Client: The target is a GNAT-family acetyltransferase domain from Gammaproteobacteria: MEFQQYTSEHRTKCVEVFDSNIGKYFDLSEREEFIAFLDSLNESGDYYVYVKDNRVLACGGIGVNSTVASLDWGVVHRDLHGQGLGTNLTDFRLVRLKANSAIDVVKIETSQHTEGFYKKRGFMTTKVVKNGFGEGIDCVSMEYRVAL

The starting minibinder is: DEDRYYNEDGERRTRNADGDEGDDADDENNPFAGIAAYYAAYIKMAQSMSTKELKKLKKYFKEQGLNYSAEYLIVRDELRLQERAERRASQ

The two are predicted to dock like this:
Amino acid sequence: MEFQQYTSEHRTKCVEVFDSNIGKYFDLSEREEFIAFLDSLNESGDYYVYVKDNRVLACGGIGVNSTVASLDWGVVHRDLHGQGLGTNLTDFRLVRLKANSAIDVVKIETSQHTEGFYKKRGFMTTKVVKNGFGEGIDCVSMEYRVAL
Amino acid sequence: DEDRYYNEDGERRTRNADGDEGDDADDENNPFAGIAAYYAAYIKMAQSMSTKELKKLKKYFKEQGLNYSAEYLIVRDELRLQERAERRASQ
Repeated sequence: MEFQQYTSEHRTKCVEVFDSNIGKYFDLSEREEFIAFLDSLNESGDYYVYVKDNRVLACGGIGVNSTVASLDWGVVHRDLHGQGLGTNLTDFRLVRLKANSAIDVVKIETSQHTEGFYKKRGFMTTKVVKNGFGEGIDCVSMEYRVAL
Repeated sequence: DEDRYYNEDGERRTRNADGDEGDDADDENNPFAGIAAYYAAYIKMAQSMSTKELKKLKKYFKEQGLNYSAEYLIVRDELRLQERAERRASQ
């Protein structure tokens, strides 16, 4: 079993994955937001963890509101960047959203450092706010149009 | 509390950093290769099943203690979509 539903037992390990990305990919100020997000999840939540050898390697979720969906708080442990895990985390979530015929668009926020990753997977930039997440980290809004 | 999850435009916070512009390996020697394709095939299998079959499979996952798995969630979601469609067709 590669991807599993997040439960509160994963909380500390998910925060460790997030923390490994602080600096380049996330501003320290976003840590409180991520923890609050994790603490808001219920048992039916659509947040997932990738677990191997009792270690959380990546986590991320989906959200759906009417015809608009989102990818929520996708993070890959920094030591595992560039090895295909990020692609699988993104593609797993998109495949699930594409199976829902009611979804027209998937929206995300990311940084300028990861914008190119999502562009390669079919997302288009819609807005950029310089330093929107903190000094040196732009808030890049993007969307993926599900099958026109 | 809900305000924590929304940006300044009132939209839900959807922050992600799955990977950087340095490409993920598409090489079949990649230890993570094939994961998304596996789940895509699993979704197609679930879509081919009847509501009765999906209910049995969902129950089986629960009985086996596997209702935390992504496979269970795929079955659950497909069953929900089919039941919604059945209700609309009966109107």

Where do they meet?

Consultant: The binder's long N-terminal loop runs along target Trp73, Gly74 and Glu109, reaching Arg93 and Tyr118. Its helices cover the target's N-terminus and the helix bearing Asn88 and Phe92. All structures and binding changes here are computed, not measured. We compare each variant with the parent, the best design so far. Substituted residues are the binder's; the partners they touch are the target's.

Client: Take Asp18 to Asn, Ala36 to Lys and Ala70 to Thr. Asp18 salt-bridges Arg93, Ala36 touches Asp91, and Ala70 touches Phe3 and Phe92. Does predicted affinity rise or fall?

Consultant: It falls sharply, and no reliable pose emerges. Lost charge pairing or crowding at the alanine sites could be responsible.

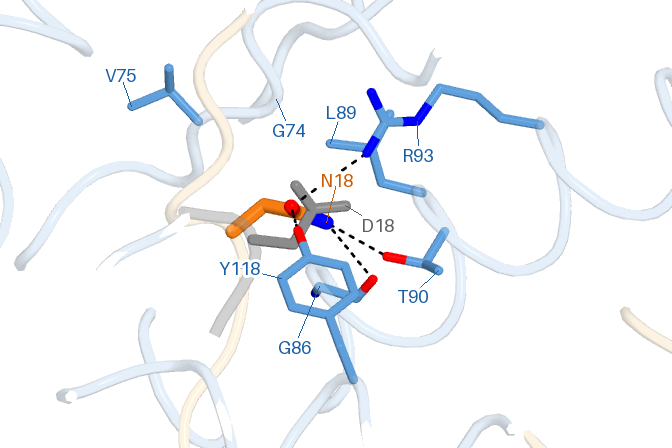
Asp18 to Asn near target Thr90, Arg93 and Tyr118, with the old side chain gray, the new one orange and target residues blue. Throughout, dashed lines are the polar contacts of just the one model drawn; the text follows the consensus of the predictions, so the two can differ.

Client: What do Asp9 to Leu, Arg15 to Tyr and Leu73 to Ile do to predicted affinity? Loop residue Asp9 has no stable partner, Arg15 pairs with Glu30 and lies against Phe26, Trp73 and Phe133, and helical Leu73 touches Tyr48.

Consultant: Nothing meaningful, so the parent stays. Tyr15 keeps the aromatic packing and Ile73 touches Gln5. Binder Arg13 takes over the Glu30 salt bridge, perhaps compensating.

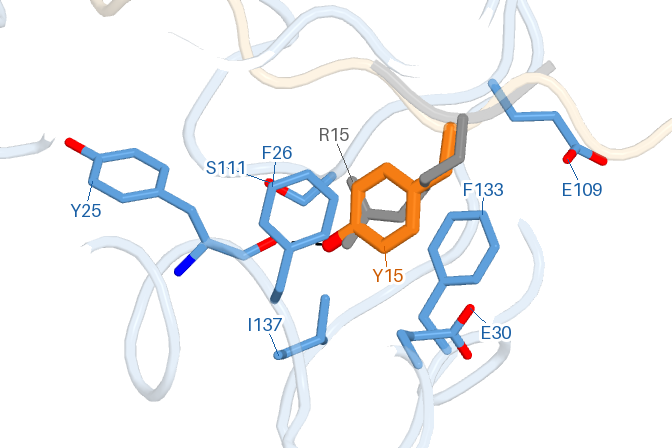
Arg15 to Tyr near target Phe26, Glu30 and Phe133.

Client: What change is expected from Gly19 to Leu, Asp24 to Thr and Phe32 to Leu, all in the loop? The first two only graze the target; Phe32 rests against Tyr50, Gly84 and Leu85.

Consultant: A decrease, with no dependable pose. Leucine may underfill the Phe32 site, or replacing glycine may strain the loop.

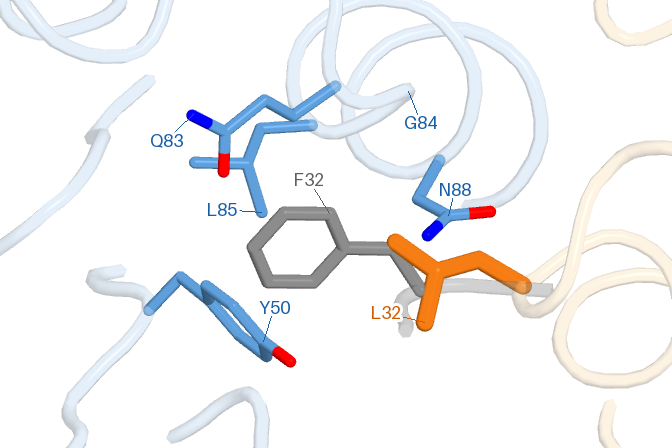
Phe32 to Leu near target Tyr50, Gly84 and Leu85.

Client: With Arg15 to Ile, Asn16 to His and Gln47 to Trp, is the modelled binder less sticky? Besides Arg15's contacts, Asn16 hydrogen-bonds to Arg93 and the Leu71 and Gly74 backbone, while Gln47 brushes Ala99.

Consultant: Yes, less sticky. The pose is uncertain, so I can only suspect that the new loop side chains fit that polar network poorly.

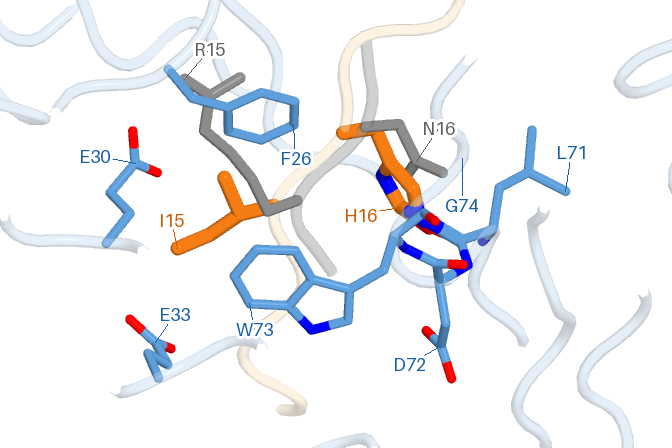
Arg15 to Ile and Asn16 to His near target Phe26, Leu71 and Gly74.

Client: Do the loop substitutions Tyr5 to Phe, Gly22 to Asp and Tyr68 to Arg make binding less effective? Tyr5 touches Ala36 and Phe37, Gly22 has no lasting contact, and Tyr68 touches Gln4 and pairs backbones with Gln5.

Consultant: No, more effective in the prediction, making this the parent. Arg68 keeps the backbone pairing, adds a hydrogen bond to Gln5 and reaches Thr7. Phe5 loses steady contact and Asp22 skims Gly82. Arginine's polar reach may help, but its contribution isn't isolated.

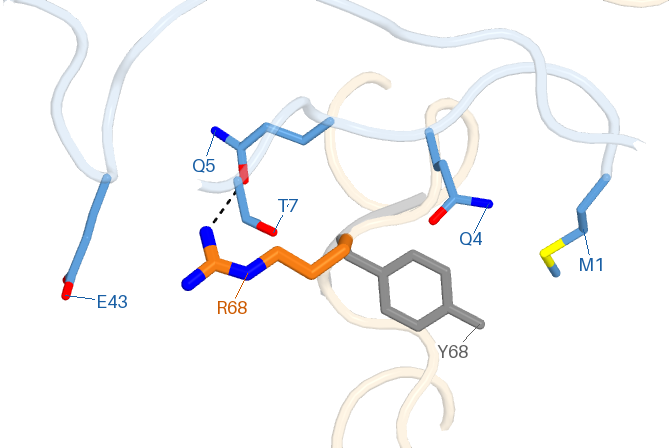
Tyr68 to Arg near target Gln4, Gln5 and Thr7.

Client: Tell me if Asn16 to Asp, Ile35 to Met and Ala40 to Asn compromise binding. Asn16 bonds to Arg93; in the first helix, Ile35 contacts Glu2, Phe3, Tyr50 and Asn88, and Ala40 contacts Val95.

Consultant: Yes, predicted binding suffers badly. Asp16 gains a salt bridge to Arg93 and a bond to Tyr118, but binder Asp18 loses its side-chain bond to Tyr118, suggesting the acids compete. Met35 also loses Glu2 and its backbone bond to Asn88.

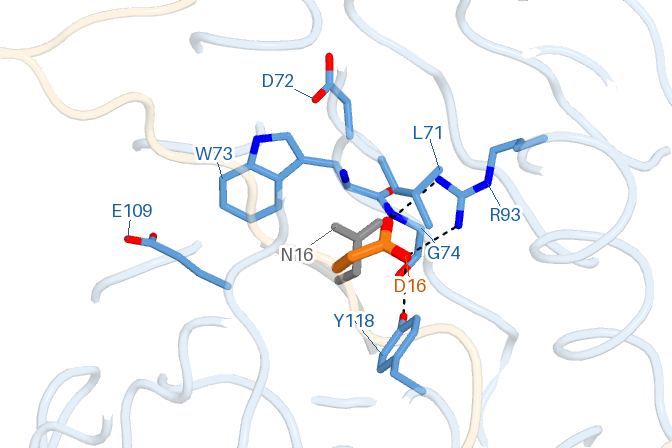
Asn16 to Asp near target Leu71, Arg93 and Tyr118.

Client: Does Leu73 to Asp alone gain or lose affinity? The leucine lies against Gln5 and Tyr48.

Consultant: It gains greatly in predicted affinity and becomes the parent. Asp73 hydrogen-bonds to Gln5 and Tyr48, which leucine's side chain cannot do. Satisfying those polar groups apparently outweighs the like charge of nearby target Asp46.

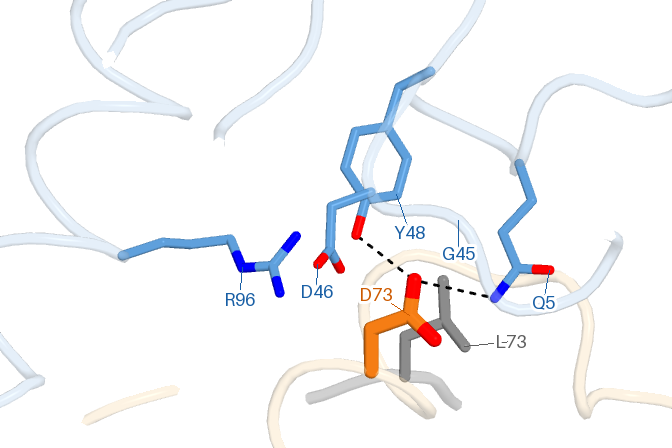
Leu73 to Asp near target Gln5, Asp46 and Tyr48.

Client: What do Arg12 to Leu, Tyr39 to Met and Ser69 to Trp do? Arg12 skims Phe37, Ser69 touches Met1, and helical Tyr39 contacts Phe92 and bonds to the Glu2 and Phe3 backbone.

Consultant: They lower predicted affinity. Trp69 adds contact with Phe3 and Gln4, but Met39 retains only Phe92. Losing tyrosine's ring and hydroxyl plausibly loosens the hold on the target's N-terminus.

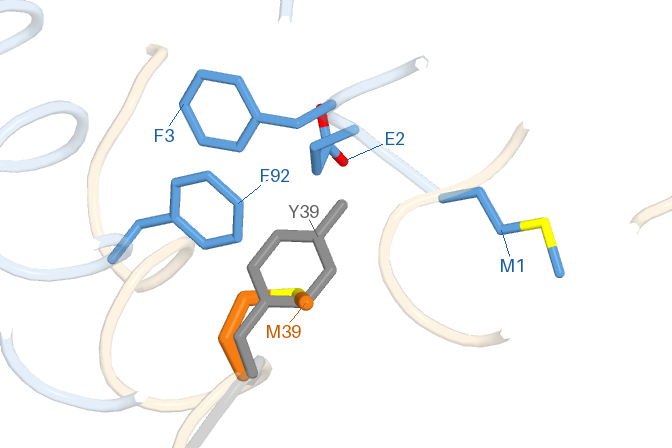
Tyr39 to Met near target Glu2, Phe3 and Phe92.

Client: What is expected from Arg15 to Lys, Asp18 to Leu and Ile43 to His? Arg15 pairs with Glu30, Asp18 bonds to Thr90, Arg93 and Tyr118, and Ile43 meets Val95 and Arg96.

Consultant: A large predicted decrease. Lys15 and His43 preserve most contacts, whereas Leu18 loses the salt bridge and hydrogen bonds. A greasy side chain among polar partners is the likeliest cause.

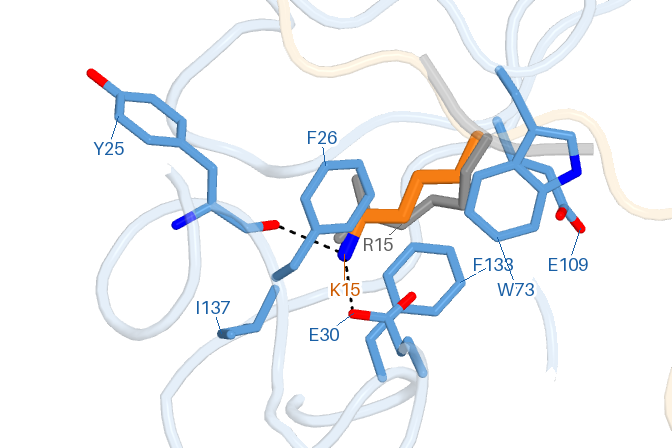
Arg15 to Lys near target Phe26, Glu30 and Trp73.

Client: With Glu11 to Gln, Pro31 to Tyr and Phe32 to Met, is the binder less sticky? Glu11 grazes Lys107, Pro31 grazes Gln83, and Phe32 nestles among Tyr50, Leu80 and Leu85.

Consultant: Far less sticky, by prediction, with no trustworthy pose. Losing proline's rigidity or phenylalanine's flat ring might unsettle the approach to the first helix.

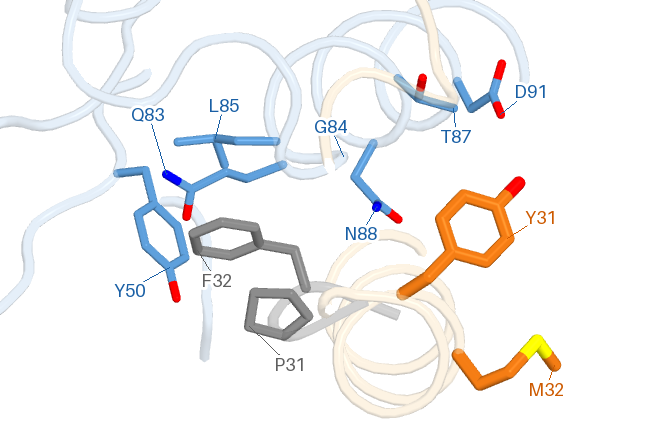
Pro31 to Tyr and Phe32 to Met near target Tyr50, Gln83 and Leu85, with the variant superposed on the parent's pose.

Client: Does Ala36 to His alone make binding less effective? The alanine sits against Asn88 and Asp91.

Consultant: Yes, much less effective in the model. His36 hydrogen-bonds to Asn88, but the backbone bond there disappears, as does binder Ala70's packing against Phe3. The ring is probably too bulky for the helix to seat closely.

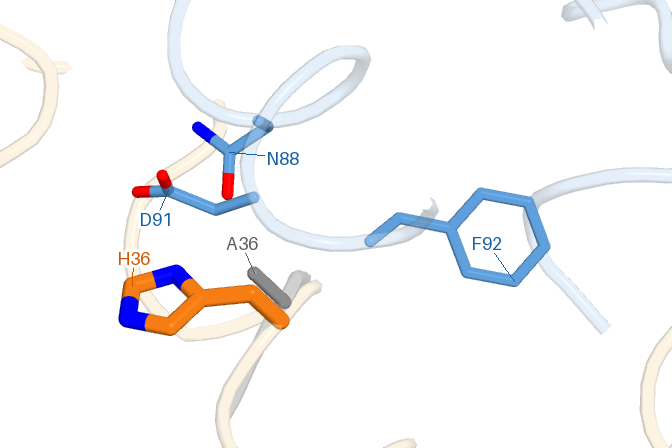
Ala36 to His near target Asn88, Asp91 and Phe92.

Client: Do Arg4 to Ala, Glu11 to Ile and Asp24 to Asn compromise binding? In the long loop, Arg4 salt-bridges Glu32, Glu11 grazes Lys107, and Asp24 brushes Gly82 and Gly84.

Consultant: No, they strengthen predicted binding, giving a new parent. The Glu32 bridge goes, but Ile11 settles on Ala36 and Phe37, binder Phe5 meets Lys107 and Glu109, and binder Asn7 bonds to Ser40. Covering that nonpolar patch may help, though the substitutions share the credit.

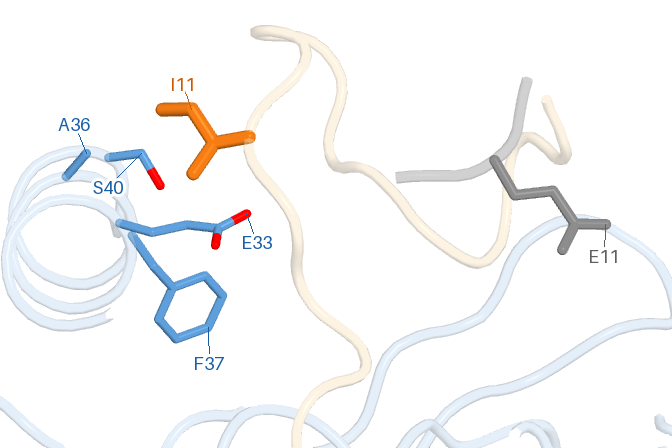
Glu11 to Ile near target Ala36 and Phe37, with the earlier binder superposed on the variant's pose.

Client: Does Ser69 to Thr gain or lose affinity? This loop serine touches Met1.

Consultant: Neither; predicted affinity is about unchanged, and the parent stays. Thr69 also touches Met1, so its extra methyl seems to add little.

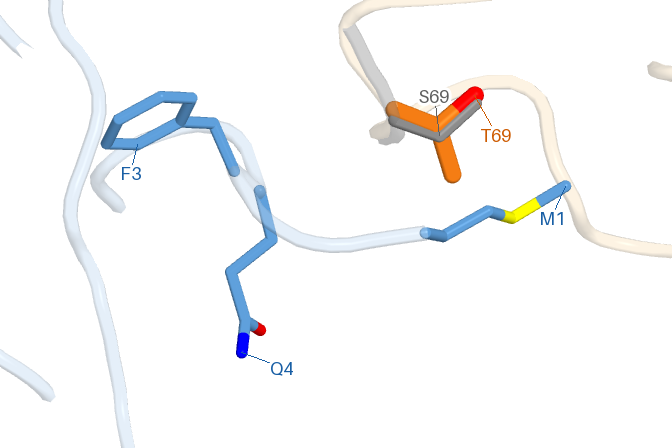
Ser69 to Thr near target Met1, Phe3 and Gln4.

Client: What do Asn16 to Thr, Glu21 to Gln and Leu81 to Phe do? Asn16 links Leu71, Gly74 and Arg93, Glu21 meets Gly116 and Lys120, and helical Leu81 touches Asn100.

Consultant: They lower predicted affinity. Thr16 bonds to Tyr118 but no longer to Leu71 or Arg93, perhaps lacking the amide's reach. Gln21 loses packing against Lys120, and Phe81 only brushes Ser101.

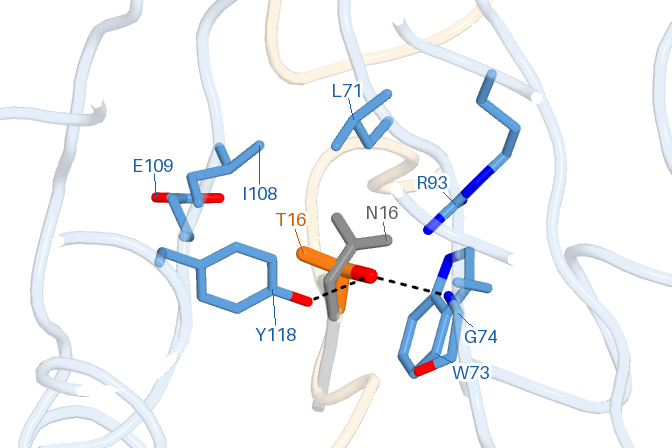
Asn16 to Thr near target Leu71, Arg93 and Tyr118.

Client: What is expected from Asn24 to Trp, Phe32 to Leu and Tyr39 to Phe? Asn24 skims Gly82, Phe32 spans Tyr50, Leu80 and Gln83 through Leu85, and Tyr39 bonds to the Glu2 and Phe3 backbone.

Consultant: A steep predicted decrease. Leu32 loses Leu80, Gln83 and Gly84, Phe39 keeps only Phe92, and Trp24 hardly engages. Reduced packing and the missing hydroxyl probably both matter.

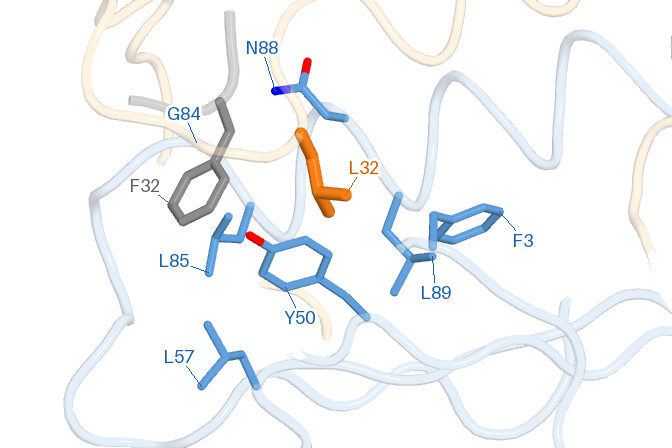
Phe32 to Leu near target Tyr50, Leu85 and Asn88.

Client: With Arg15 to Trp, Asn16 to Tyr and Asp20 to Glu, is the binder less sticky? Arg15 and Asn16 bond to the backbone around Gly74, and Asp20 bonds to Tyr25.

Consultant: Yes, it is predicted to be less sticky. Trp15 touches only Gly74, while Tyr16 and Glu20 make glancing contact. Adjacent large rings likely keep the loop from seating.

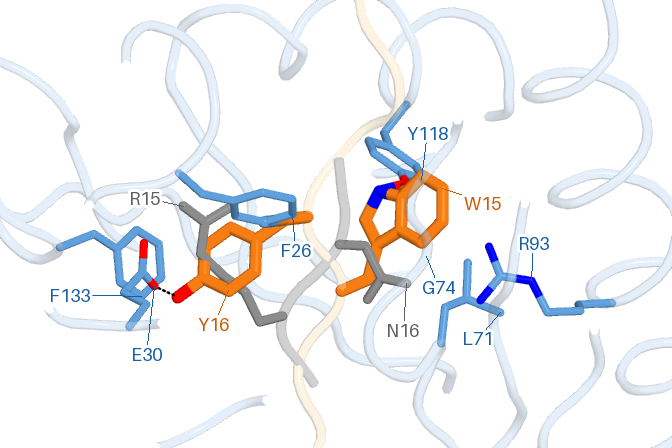
Arg15 to Trp and Asn16 to Tyr near target Phe26, Gly74 and Arg93.

Client: Do Arg15 to Ile, Asp18 to Gly and Ala40 to Phe make binding less effective? Arg15 pairs with Glu30, Asp18 pairs with Arg93, and Ala40 now just grazes Val95.

Consultant: Yes, less effective in the prediction, and the pose shifts. Phe40 contacts Val95, but Ile15 keeps only Phe26 and Gly18 scarcely reaches the target. Removing these charged anchors probably frees the loop.

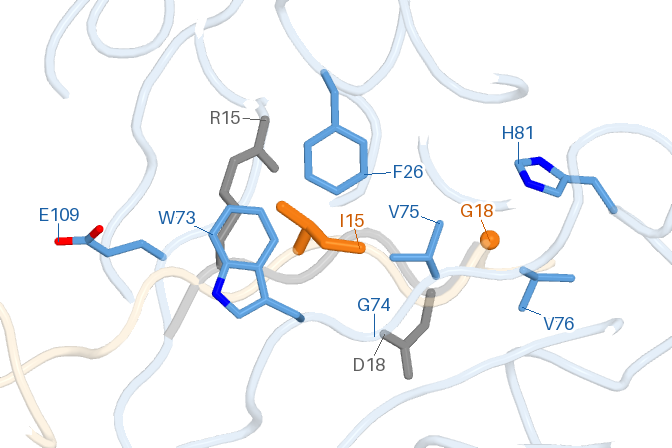
Arg15 to Ile and Asp18 to Gly near target Phe26, Trp73 and Gly74.

Client: Which design is best overall?

Consultant: The one carrying Arg4 to Ala, Tyr5 to Phe, Glu11 to Ile, Gly22 to Asp, Asp24 to Asn, Tyr68 to Arg and Leu73 to Asp. It has a confidently modelled interface and is predicted to bind far better than the start: DEDAFYNEDGIRRTRNADGDEDDNADDENNPFAGIAAYYAAYIKMAQSMSTKELKKLKKYFKEQGLNRSAEYDIVRDELRLQERAERRASQ

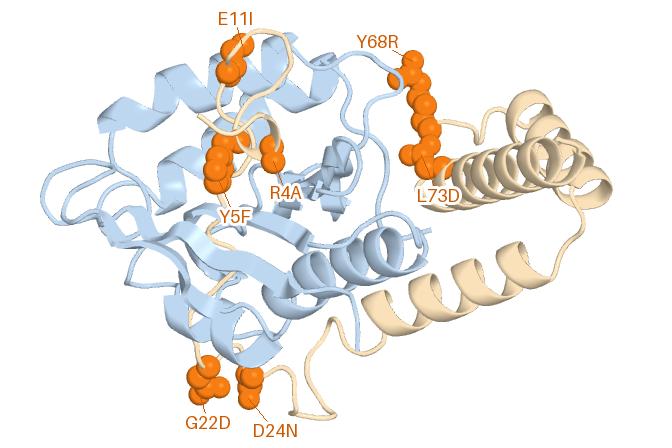
The final complex, with the target pale blue, the binder pale orange and side chains differing from the start as orange spheres.

Client: What does this target want from a binder?

Consultant: The predictions favor a loop anchored by binder Arg15, Asn16 and Asp18. Position 15 suits a side chain that lies along the target's aromatics, with tyrosine apparently tolerated. Position 16 suits a small neutral amide, and 18 an acid facing target Arg93. They also favor binder Phe32 against target Tyr50 and Leu85, and binder Tyr39 with its hydroxyl on the target's N-terminal backbone. Nonpolar Ile11 and long, polar Arg68 may help. These preferences are inferred from combined substitutions.

Single substitutions give firmer evidence: aspartate at binder position 73 to bond with target Gln5 and Tyr48, little alanine at 36, and either serine or threonine at 69. The predictions discourage bulk at 36, rings or an acid at 16, removing the charge at 18, and trimming the aromatics at 32 and 39.